# Mutating a minibinder against a Galactobacter cysteine methyltransferase

The target is a cysteine methyltransferase from Galactobacter.

Target sequence: MPAFPDPESIDEAVYRVLEAVPAGRVTSYGAVAELLGLSTPRRPAAAMRRAPDGLPWWRLIRADGTLPPTLLARAREHREREGTPHGTLGAQPSARWEPTPEEVDAILARLDELREPSA

Starting binder sequence: SEVDRNLAGLDEIFALPEDEEIDDANIERIIERLERMTALIENGEADAVSVERVEDYVPELDYLHDSYPKNPRLVRAIDRLYRAVAAAQ

Co-folded model of the target and the binder:
Amino acid sequence: MPAFPDPESIDEAVYRVLEAVPAGRVTSYGAVAELLGLSTPRRPAAAMRRAPDGLPWWRLIRADGTLPPTLLARAREHREREGTPHGTLGAQPSARWEPTPEEVDAILARLDELREPSA
Amino acid sequence: SEVDRNLAGLDEIFALPEDEEIDDANIERIIERLERMTALIENGEADAVSVERVEDYVPELDYLHDSYPKNPRLVRAIDRLYRAVAAAQ
């Protein structure tokens, strides 16, 4: 998988992956990094710190399924609206997004313009 | 404020190459910053704006929580800070 040409394109790719997570499902920093071919889950976390308003931030959680207590009430509203399987501290394992190879290919195809911004 | 200065200290560490893991010395510096901010918040020495700004760092702190599960000082420092912020709001 070719690298992205600059840091801003990596951030945008992270945001597009997060937007591709279906309502009612969740993913982790490591899963996003793996999908995009990034060397460490630190990179998606850095992108999320710069995230614009409107991203479905509640769909990106710790690997163990939890969220920090400062965000739990806000995330619960979204999880209840979307039907996300959850417990008291976060999402349940059944909520984990596991895209098919076809879904991954479709996501990556939509990211090609970030790798080749003009033709 | 002193919370803002500690957040700026975290920014310096998080500005290091984002595609690399954070070394042990910088993990220790992160722990010290988290512990200092927690003390300020618990003692009522932090303003509401600074406490709210801590939430901007949740993605990086959650990455650390996931990546260093066998560093109990780091995990505890993150969790204590989160509890202090939640209690102050």
């Amino acid at each position: 998988m070719p690298a992205f040409p600059d840091p801003e394109s990596i951030d945008e790719a992270v945001y597009r992956v997060l937007e591709a997570v279906p309502a009612g499902r969740v993913t982790s920093y490591g899963a996003v990094a793996e999908l995009l071919g990034l060397s460490t889950p630190r990179r998606p976390a850095a992108a999320m710190r710069r995230a614009p308003d409107g991203l479905p931030w509640w769909r990106l959680i710790r690997a163990d399924g939890t969220l920090p207590p400062t965000l739990l009430a806000r995330a619960r509203e979204h999880r209840e609206r979307e039907g996300t399987p959850h417990g008291t501290l976060g999402a349940q394992p059944s909520a984990r997004w596991e895209p098919t190879p076809e879904e991954v290919d479709a996501i990556l195809a939509r990211l090609d313009e970030l790798r080749e911004p003009s033709a | 404020s002193e919370v803002d200065r500690n957040l700026a200290g975290l920014d310096e560490i998080f500005a290091l190459p984002e595609d690399e893991e954070i070394d042990d010395a910088n993990i220790e510096r992160i722990i010290e910053r988290l512990e200092r901010m927690t003390a300020l918040i618990e003692n009522g020495e932090a303003d509401a704006v600074s406490v709210e700004r801590v939430e901007d760092y949740v993605p990086e702190l959650d990455y650390l929580h996931d990546s260093y599960p066998k560093n109990p000082r780091l995990v505890r420092a993150i969790d204590r800070l989160y509890r202090a912020v939640a209690a102050a709001q």

All structures and binding changes described here are computed predictions, not laboratory measurements.

## Pro59→Ile

Pro59→Ile in the binder is predicted to weaken binding relative to the starting design, our first reference. Proline, in the binder's third helix, rests against target Ala45, Met48 and Arg49. Isoleucine keeps Met48 and reaches target Tyr29, but gives up Ala45 and Arg49, while neighbouring binder Glu60 loses target Ala46. The compact ring probably fits this target helix better than a branched side chain does. The reference stays.

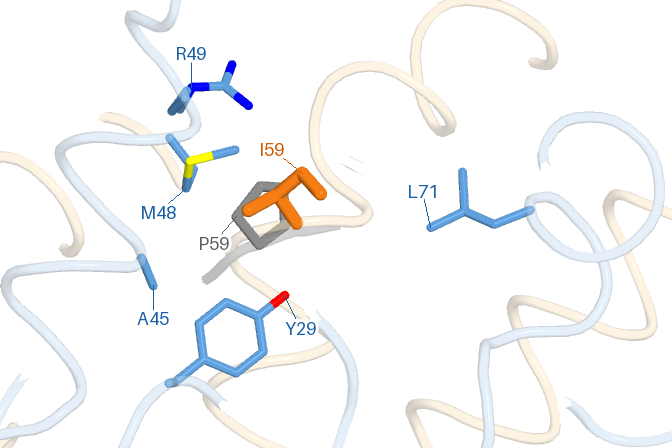
Binder Pro59→Ile, with the old side chain in gray, the new one in orange, and target Tyr29, Ala45, Met48, Arg49 and Leu71 in blue. In every panel, a dashed line is a polar contact in that particular model; only those that persist from model to model count as bonds in the text.

## Ala15→Gln

For Ala15→Gln, predicted affinity is about the same. At this position in the first helix, alanine and glutamine both only graze target Arg42, so the added polar group apparently finds little to do. Binder Ala86 gains a contact with target Pro69, but the candidate is not carried forward.

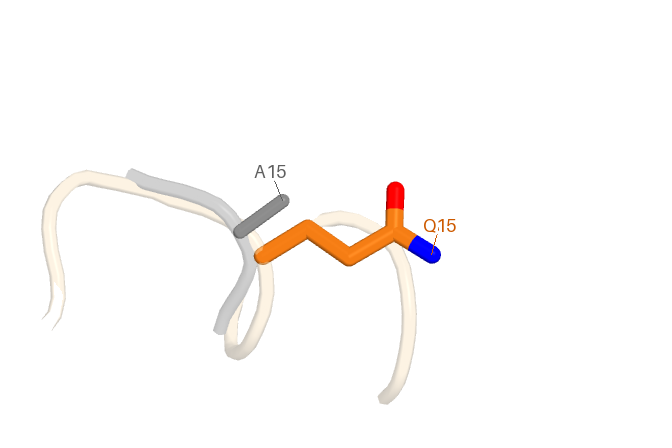
Binder Ala15→Gln, with no target residue near enough to be drawn.

## Glu18→Lys

In the Glu18→Lys variant, the binder's modelled hold on the target is essentially unchanged. Glu18, in the loop after the first helix, forms salt bridges with target Arg43 and Arg50 and lies against Arg42 and Ala46. Lysine loses the bridges and brings a positive charge near Arg42, yet it contacts target Arg42, Arg43 and Ala46, and its backbone hydrogen-bonds to target Thr40.

A charge reversal beside arginines would normally look costly. The packing of lysine's long chain and the new hydrogen bond may compensate. The reference keeps glutamate.

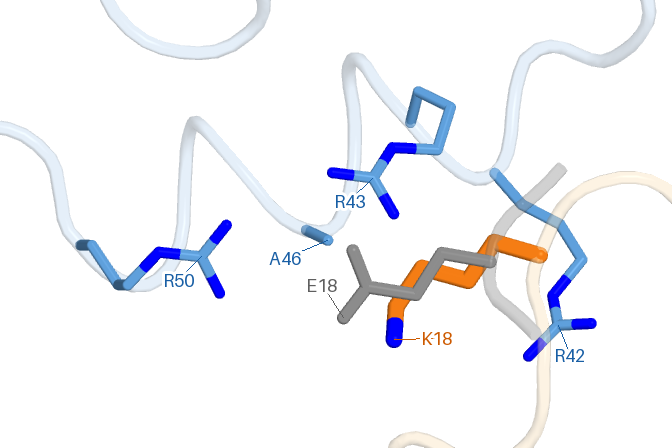
Binder Glu18→Lys beside target Arg42, Arg43, Ala46 and Arg50.

## Ile22→Leu

Ile22→Leu in the binder strengthens predicted binding. This loop residue leans on target Arg42 both before and after. Elsewhere, binder Tyr57 gains a hydrogen bond to target Arg49, and binder Glu18 stops packing against Arg42. Leucine branches one carbon farther from the backbone, which may let the loop settle more comfortably, though the contacts do not establish a cause. This candidate becomes the reference.

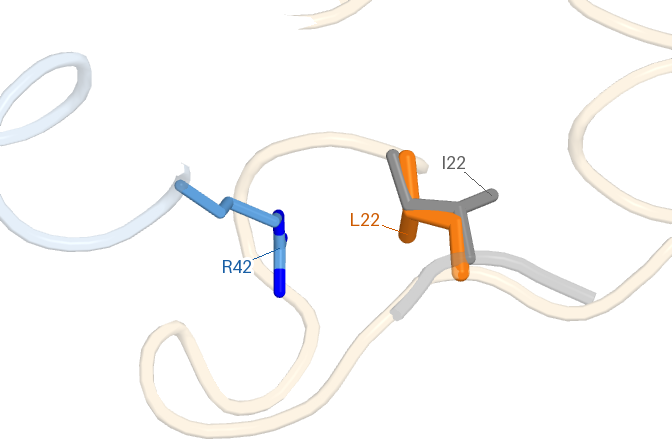
Binder Ile22→Leu next to target Arg42.

## Pro59→Leu

With Pro59→Leu, predicted affinity falls sharply. In the current reference, the proline nestles against target Tyr29, Ala45 and Met48. The leucine candidate cannot be placed reliably on the target, so there are no new contacts to interpret. Together with the isoleucine result, this suggests that a larger hydrophobic side chain cannot replace proline's shape or its restraint on the backbone. Proline stays.

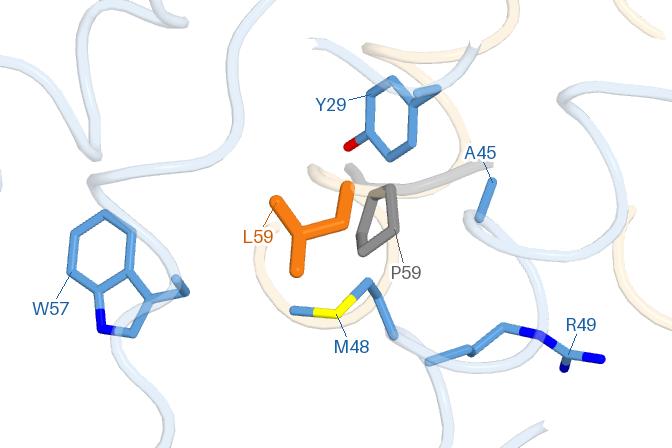
Binder Pro59→Leu with target Tyr29, Ala45, Met48, Arg49 and Trp57.

## Glu18→Asp

In the Glu18→Asp variant, the binder's hold is predicted to be weaker. Aspartate has the same charge but is one carbon shorter. It keeps the salt bridge to target Arg43 and lies against Arg42 and Arg43, but no longer reaches Arg50 or Ala46. The hydrogen bond from binder Tyr57 to target Arg49 also disappears. Since lysine is tolerated, reach seems to matter more here than charge alone. The mutation is dropped.

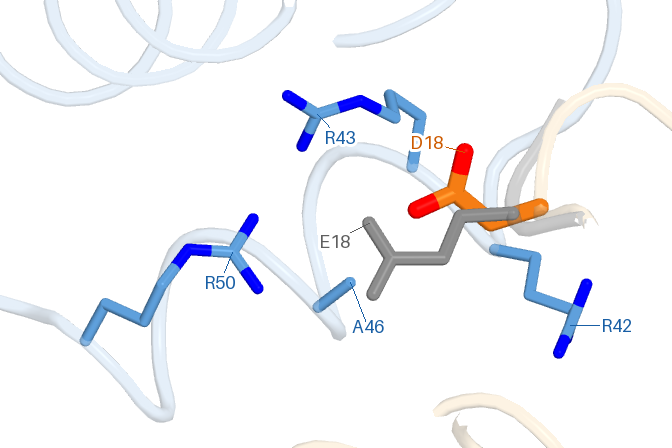
Binder Glu18→Asp among target Arg42, Arg43, Ala46 and Arg50.

## Phe14→Lys

Phe14→Lys in the binder is computed to weaken binding greatly. Phe14, in the first helix, hydrogen-bonds to target Arg42 through its backbone. Lysine instead lies against target Arg49. The backbone bonds from binder Leu16 and Glu20 to Arg42 vanish too, as does the salt bridge from binder Asp11 to Arg49.

A side chain can matter even when the backbone makes the contact. The phenyl ring plausibly supports the loop shape that presents those backbone groups to Arg42. The reference is unchanged.

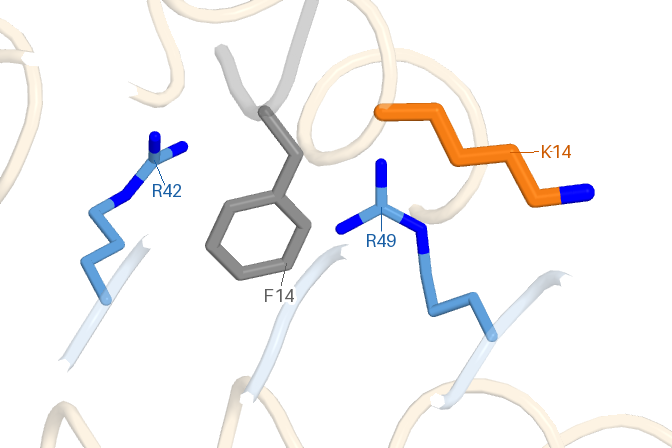
Binder Phe14→Lys near target Arg42 and Arg49.

## Glu18→Phe

For Glu18→Phe, the prediction is a large loss of affinity. The ring contacts target Arg42, Arg43 and Ala46 but cannot form glutamate's salt bridges to Arg43 and Arg50. Along the binder loop, Asp19 loses its backbone bond to target Ser39, Glu21 its hydrogen bond to target Thr40, and Leu22 its contact with target Arg42. Reaching Ala46 is evidently not enough, and a bulky, rigid ring seems to unsettle its neighbours. The candidate is set aside.

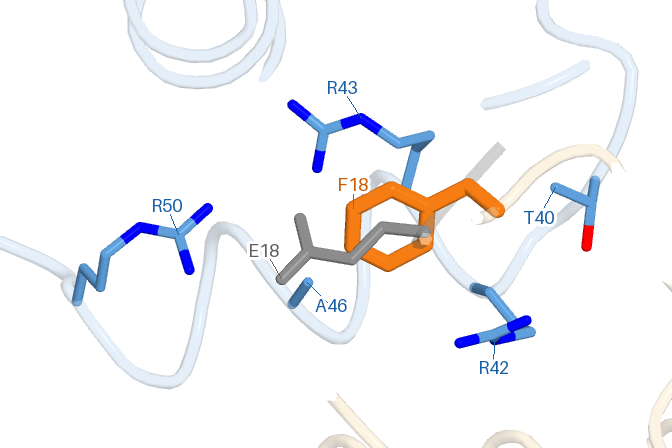
Binder Glu18→Phe with target Thr40, Arg42, Arg43, Ala46 and Arg50.

## Gln89→Ile

In the Gln89→Ile variant, the modelled hold on the target is weaker. The binder's last residue only brushes target Thr70 as glutamine and makes no consistent contact as isoleucine. Farther away, hydrogen bonds from binder Glu21 to target Thr40 and from binder His65 to target Arg62 are lost. The local contacts do not explain these distant changes. Glutamine is retained.

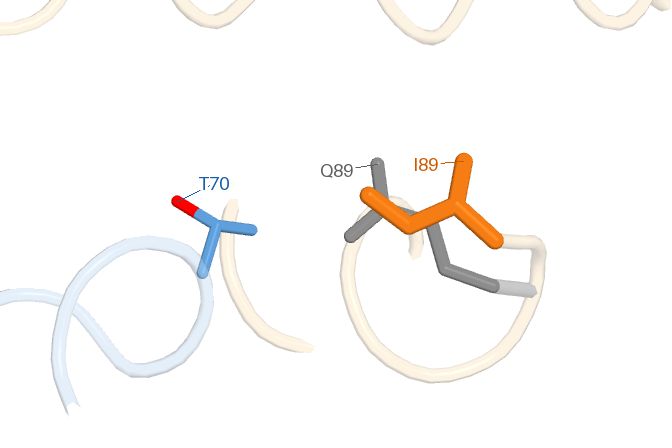
Binder Gln89→Ile near target Thr70.

## Asp62→Glu

Asp62→Glu in the binder weakens predicted binding. Asp62, in the third helix, forms a salt bridge with target Arg62 (the shared number is a coincidence) and also touches target Tyr29 and Pro68. Glutamate preserves the bridge and the Pro68 contact but loses Tyr29. Binder Pro59 also leaves Tyr29, and binder His65 loses its hydrogen bond to target Arg62. The extra carbon may disturb a closely fitted site, even with the charge conserved. Aspartate stays.

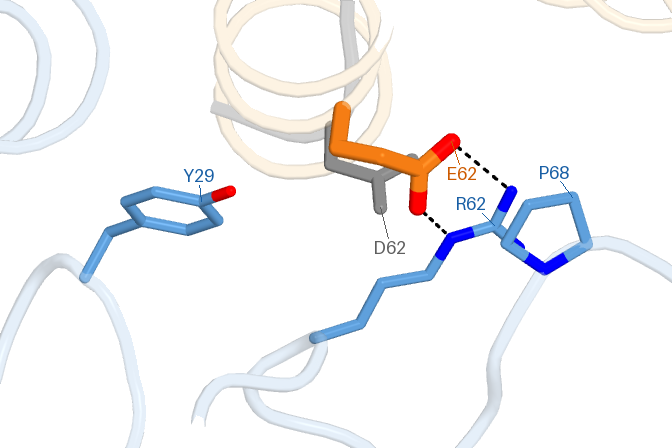
Binder Asp62→Glu beside target Tyr29, Arg62 and Pro68.

## Ala86→Pro

With Ala86→Pro, computed affinity stays roughly as it is. Alanine, late in the fourth helix, touches target Pro69 and Thr70, whereas proline keeps only Thr70. Binder Tyr57 also loses its contacts with target Arg49, without an evident penalty. Proline often disrupts helices, but may cost little so near the end of the chain. The mutation is not kept.

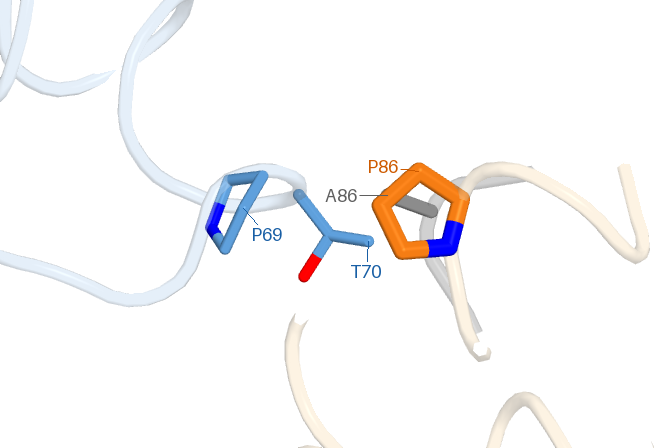
Binder Ala86→Pro next to target Pro69 and Thr70.

## Glu18→Ser

In the Glu18→Ser variant, the binder is expected to hold the target less firmly. Serine touches target Arg42 and Arg43, but both salt bridges and the contact with target Ala46 are gone. Binder Tyr57 and Pro59 also part from target Arg49 and Tyr29, respectively. As with aspartate, a short side chain appears unable to span this patch. The reference stands.

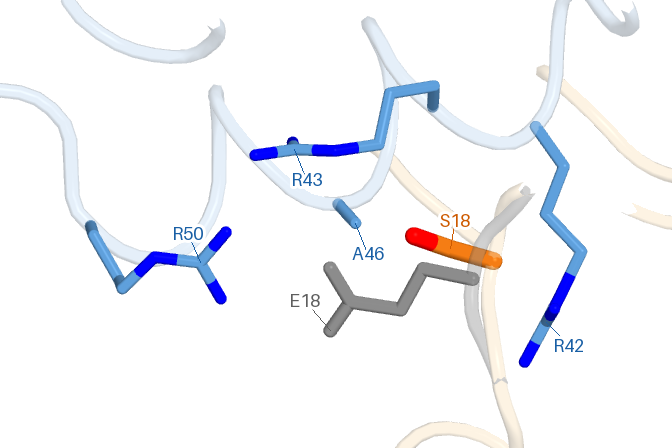
Binder Glu18→Ser with target Arg42, Arg43, Ala46 and Arg50.

## Pro59→Ile with Leu22 present

Pro59→Ile in the binder, now alongside Leu22, is predicted to weaken binding severely. Where proline sits against target Tyr29, Ala45 and Met48, isoleucine yields no trustworthy arrangement of the complex. The same mutation carries a smaller penalty in the starting design, a reminder that the size of an effect can depend on the reference. Proline is kept.

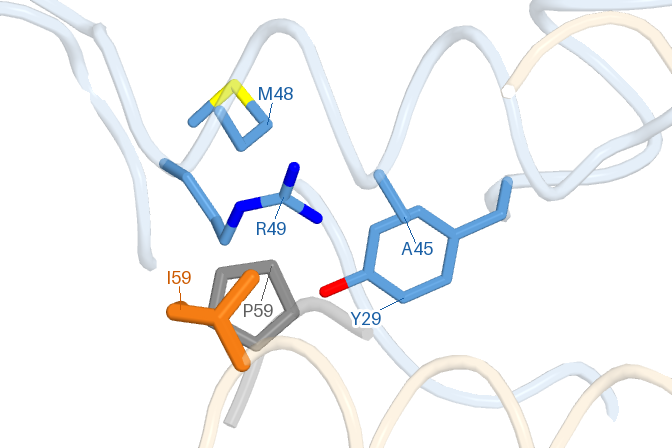
Binder Pro59→Ile with target Tyr29, Ala45, Met48 and Arg49.

## Tyr63→Gln

For Tyr63→Gln, predicted affinity improves. Tyrosine, in the third helix, lies against target Pro41, Arg42 and Ala45. Glutamine keeps these partners and adds target Tyr29. Meanwhile, target Thr40 exchanges its hydrogen bond with binder Glu21 for one with the backbone of binder Glu18. A slimmer, flexible polar side chain may fit this space more easily than an aromatic ring. The candidate, carrying Leu22 and Gln63, becomes the reference.

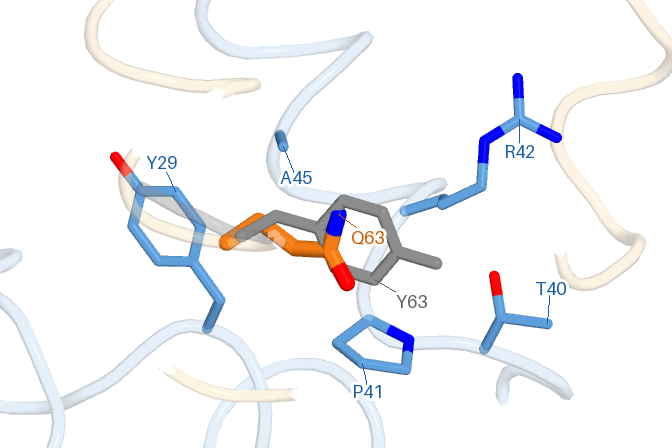
Binder Tyr63→Gln among target Tyr29, Thr40, Pro41, Arg42 and Ala45.

## Asp62→Arg

In the Asp62→Arg variant, the computed hold on the target is far weaker. The salt bridge to target Arg62 and the contact with target Pro68 are lost. The new arginine instead meets target Tyr29, Ile61, Thr66 and Leu67 and hydrogen-bonds to the backbone of target Leu60. Binder Pro59 comes away from target Tyr29 and Ala45. The new contacts probably cannot repay the lost charge pair and disturbed packing, and the mutation is discarded.

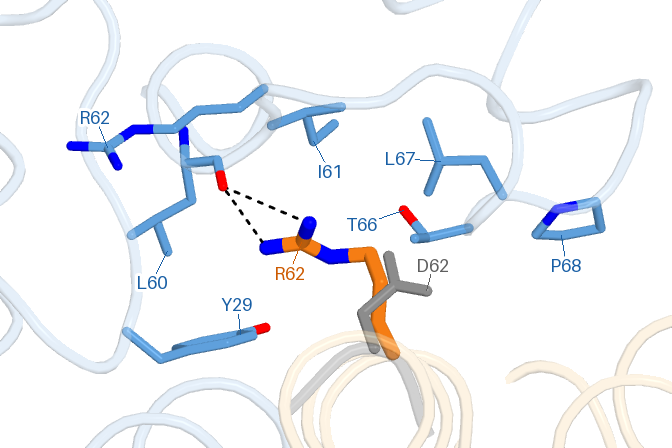
Binder Asp62→Arg with target Tyr29, Leu60, Ile61, Arg62, Thr66, Leu67 and Pro68.

## Phe14→Glu

Phe14→Glu in the binder weakens modelled binding. Glutamate forms salt bridges with target Arg43, Arg49 and Arg50 and touches Ala46. However, binder positions 14 and 16 lose their backbone bonds to target Arg42, and binder Glu18 loses target Ala46 and Arg50. Complementary charge may explain why the penalty is milder than with lysine, but both results suggest that phenylalanine helps organize the loop. Phe14 remains.

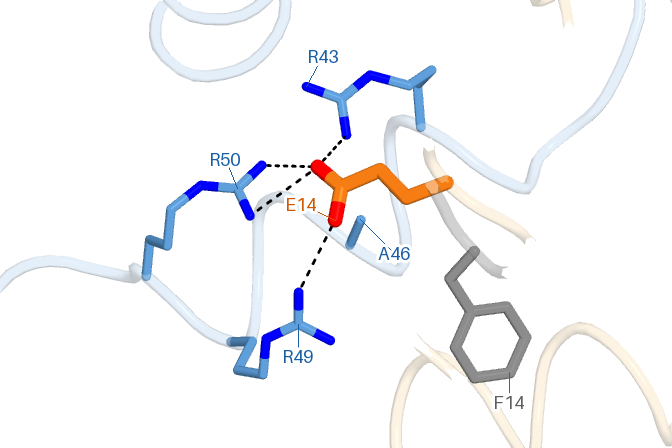
Binder Phe14→Glu, with the old binder overlaid on the new pose, beside target Arg43, Ala46, Arg49 and Arg50.

## Tyr82→Asn

With Tyr82→Asn, affinity is predicted to rise. Tyrosine, in the fourth helix, rests on target Pro68 and Pro69. Asparagine keeps Pro68 and adds a hydrogen bond to target Arg62. Binder Ala86 takes up the contact with Pro69, while binder Val85 leaves target Thr70. The likely benefit is another polar partner for an arginine already engaged by binder Asp62. Asn82 joins Leu22 and Gln63 in the new reference.

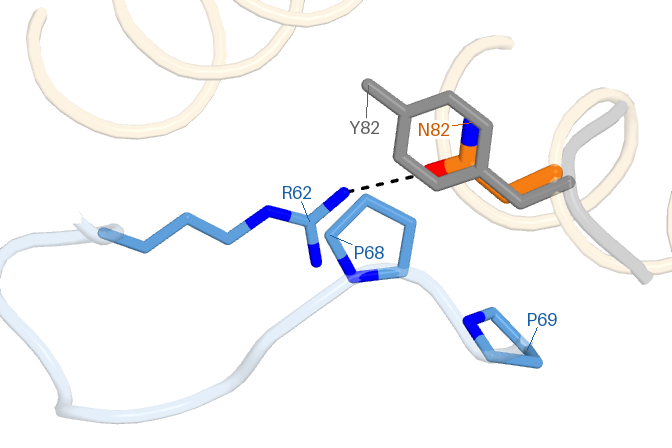
Binder Tyr82→Asn beside target Arg62, Pro68 and Pro69.

## Gln63→Val

In the Gln63→Val variant, the binder's predicted hold is weaker. Valine touches the same target residues as glutamine, namely Tyr29, Pro41, Arg42 and Ala45, so the contacts do not account for the difference. Valine lacks the polar amide, and its branching next to the backbone is generally unfavorable in a helix. Either could contribute. Glutamine stays.

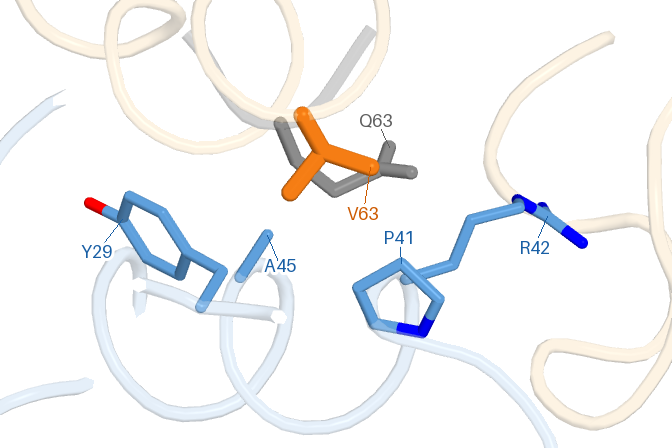
Binder Gln63→Val with target Tyr29, Pro41, Arg42 and Ala45.

## Asp62→Val

Asp62→Val in the binder is predicted to weaken binding greatly. Valine fits against target Tyr29, Arg62 and Pro68 but offers no charge for the salt bridge, and binder Asn82 loses its hydrogen bond to that same arginine. Both replacements that remove the negative charge bring large penalties, while glutamate brings a smaller one. This suggests that charge matters most here and length next. The reference is retained.

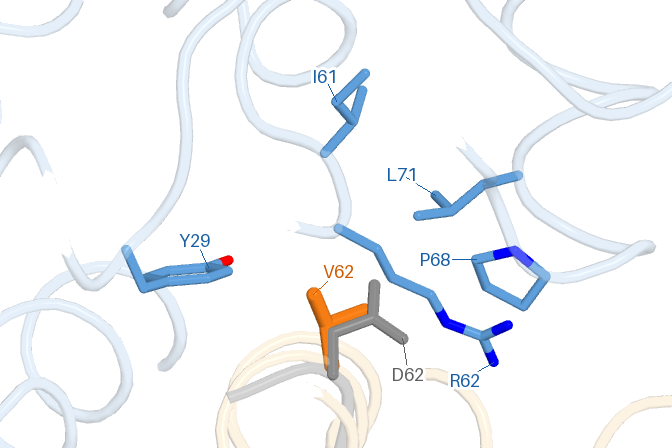
Binder Asp62→Val with target Tyr29, Ile61, Arg62, Pro68 and Leu71.

## The resulting design

The best design combines Ile22→Leu, Tyr63→Gln and Tyr82→Asn, and its predicted binding is far better than that of the starting design.

Final binder sequence: SEVDRNLAGLDEIFALPEDEELDDANIERIIERLERMTALIENGEADAVSVERVEDYVPELDQLHDSYPKNPRLVRAIDRLNRAVAAAQ

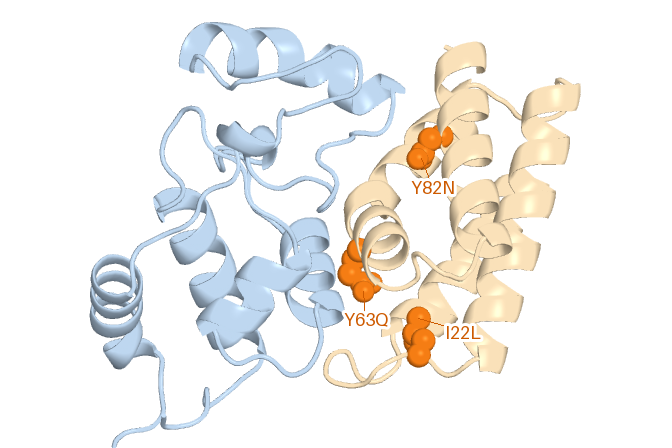
The whole final complex, with the target in pale blue, the binder in pale orange, and binder Leu22, Gln63 and Asn82 as orange spheres.

## What this target wants from a binder

The predictions favor precisely placed partners for the target's arginines. Target Arg42 is held by the backbones of binder Phe14, Leu16, Pro17 and Glu20, with Leu22 alongside. Phenylalanine is preferred at binder position 14 over either charged replacement, even one that adds salt bridges. Position 18 favors a long, flexible, polar side chain: glutamate bridges target Arg43 and Arg50, lysine does about as well, and short or aromatic residues fare worse. Binder Asp11, Tyr57 and Glu60 engage target Arg49, though those positions are untested.

Around target Arg62, the predictions favor aspartate at binder position 62 and asparagine at 82, with binder His65, Asp66 and Asp79 also in contact. Lengthening Asp62 is disfavored, and removing or reversing its charge is much more so.

Against target Tyr29 and Ala45, the favored binder residues are compact proline at 59 and flexible, polar glutamine at 63. The branched hydrophobic side chains tried at these positions all lower predicted affinity and are best avoided.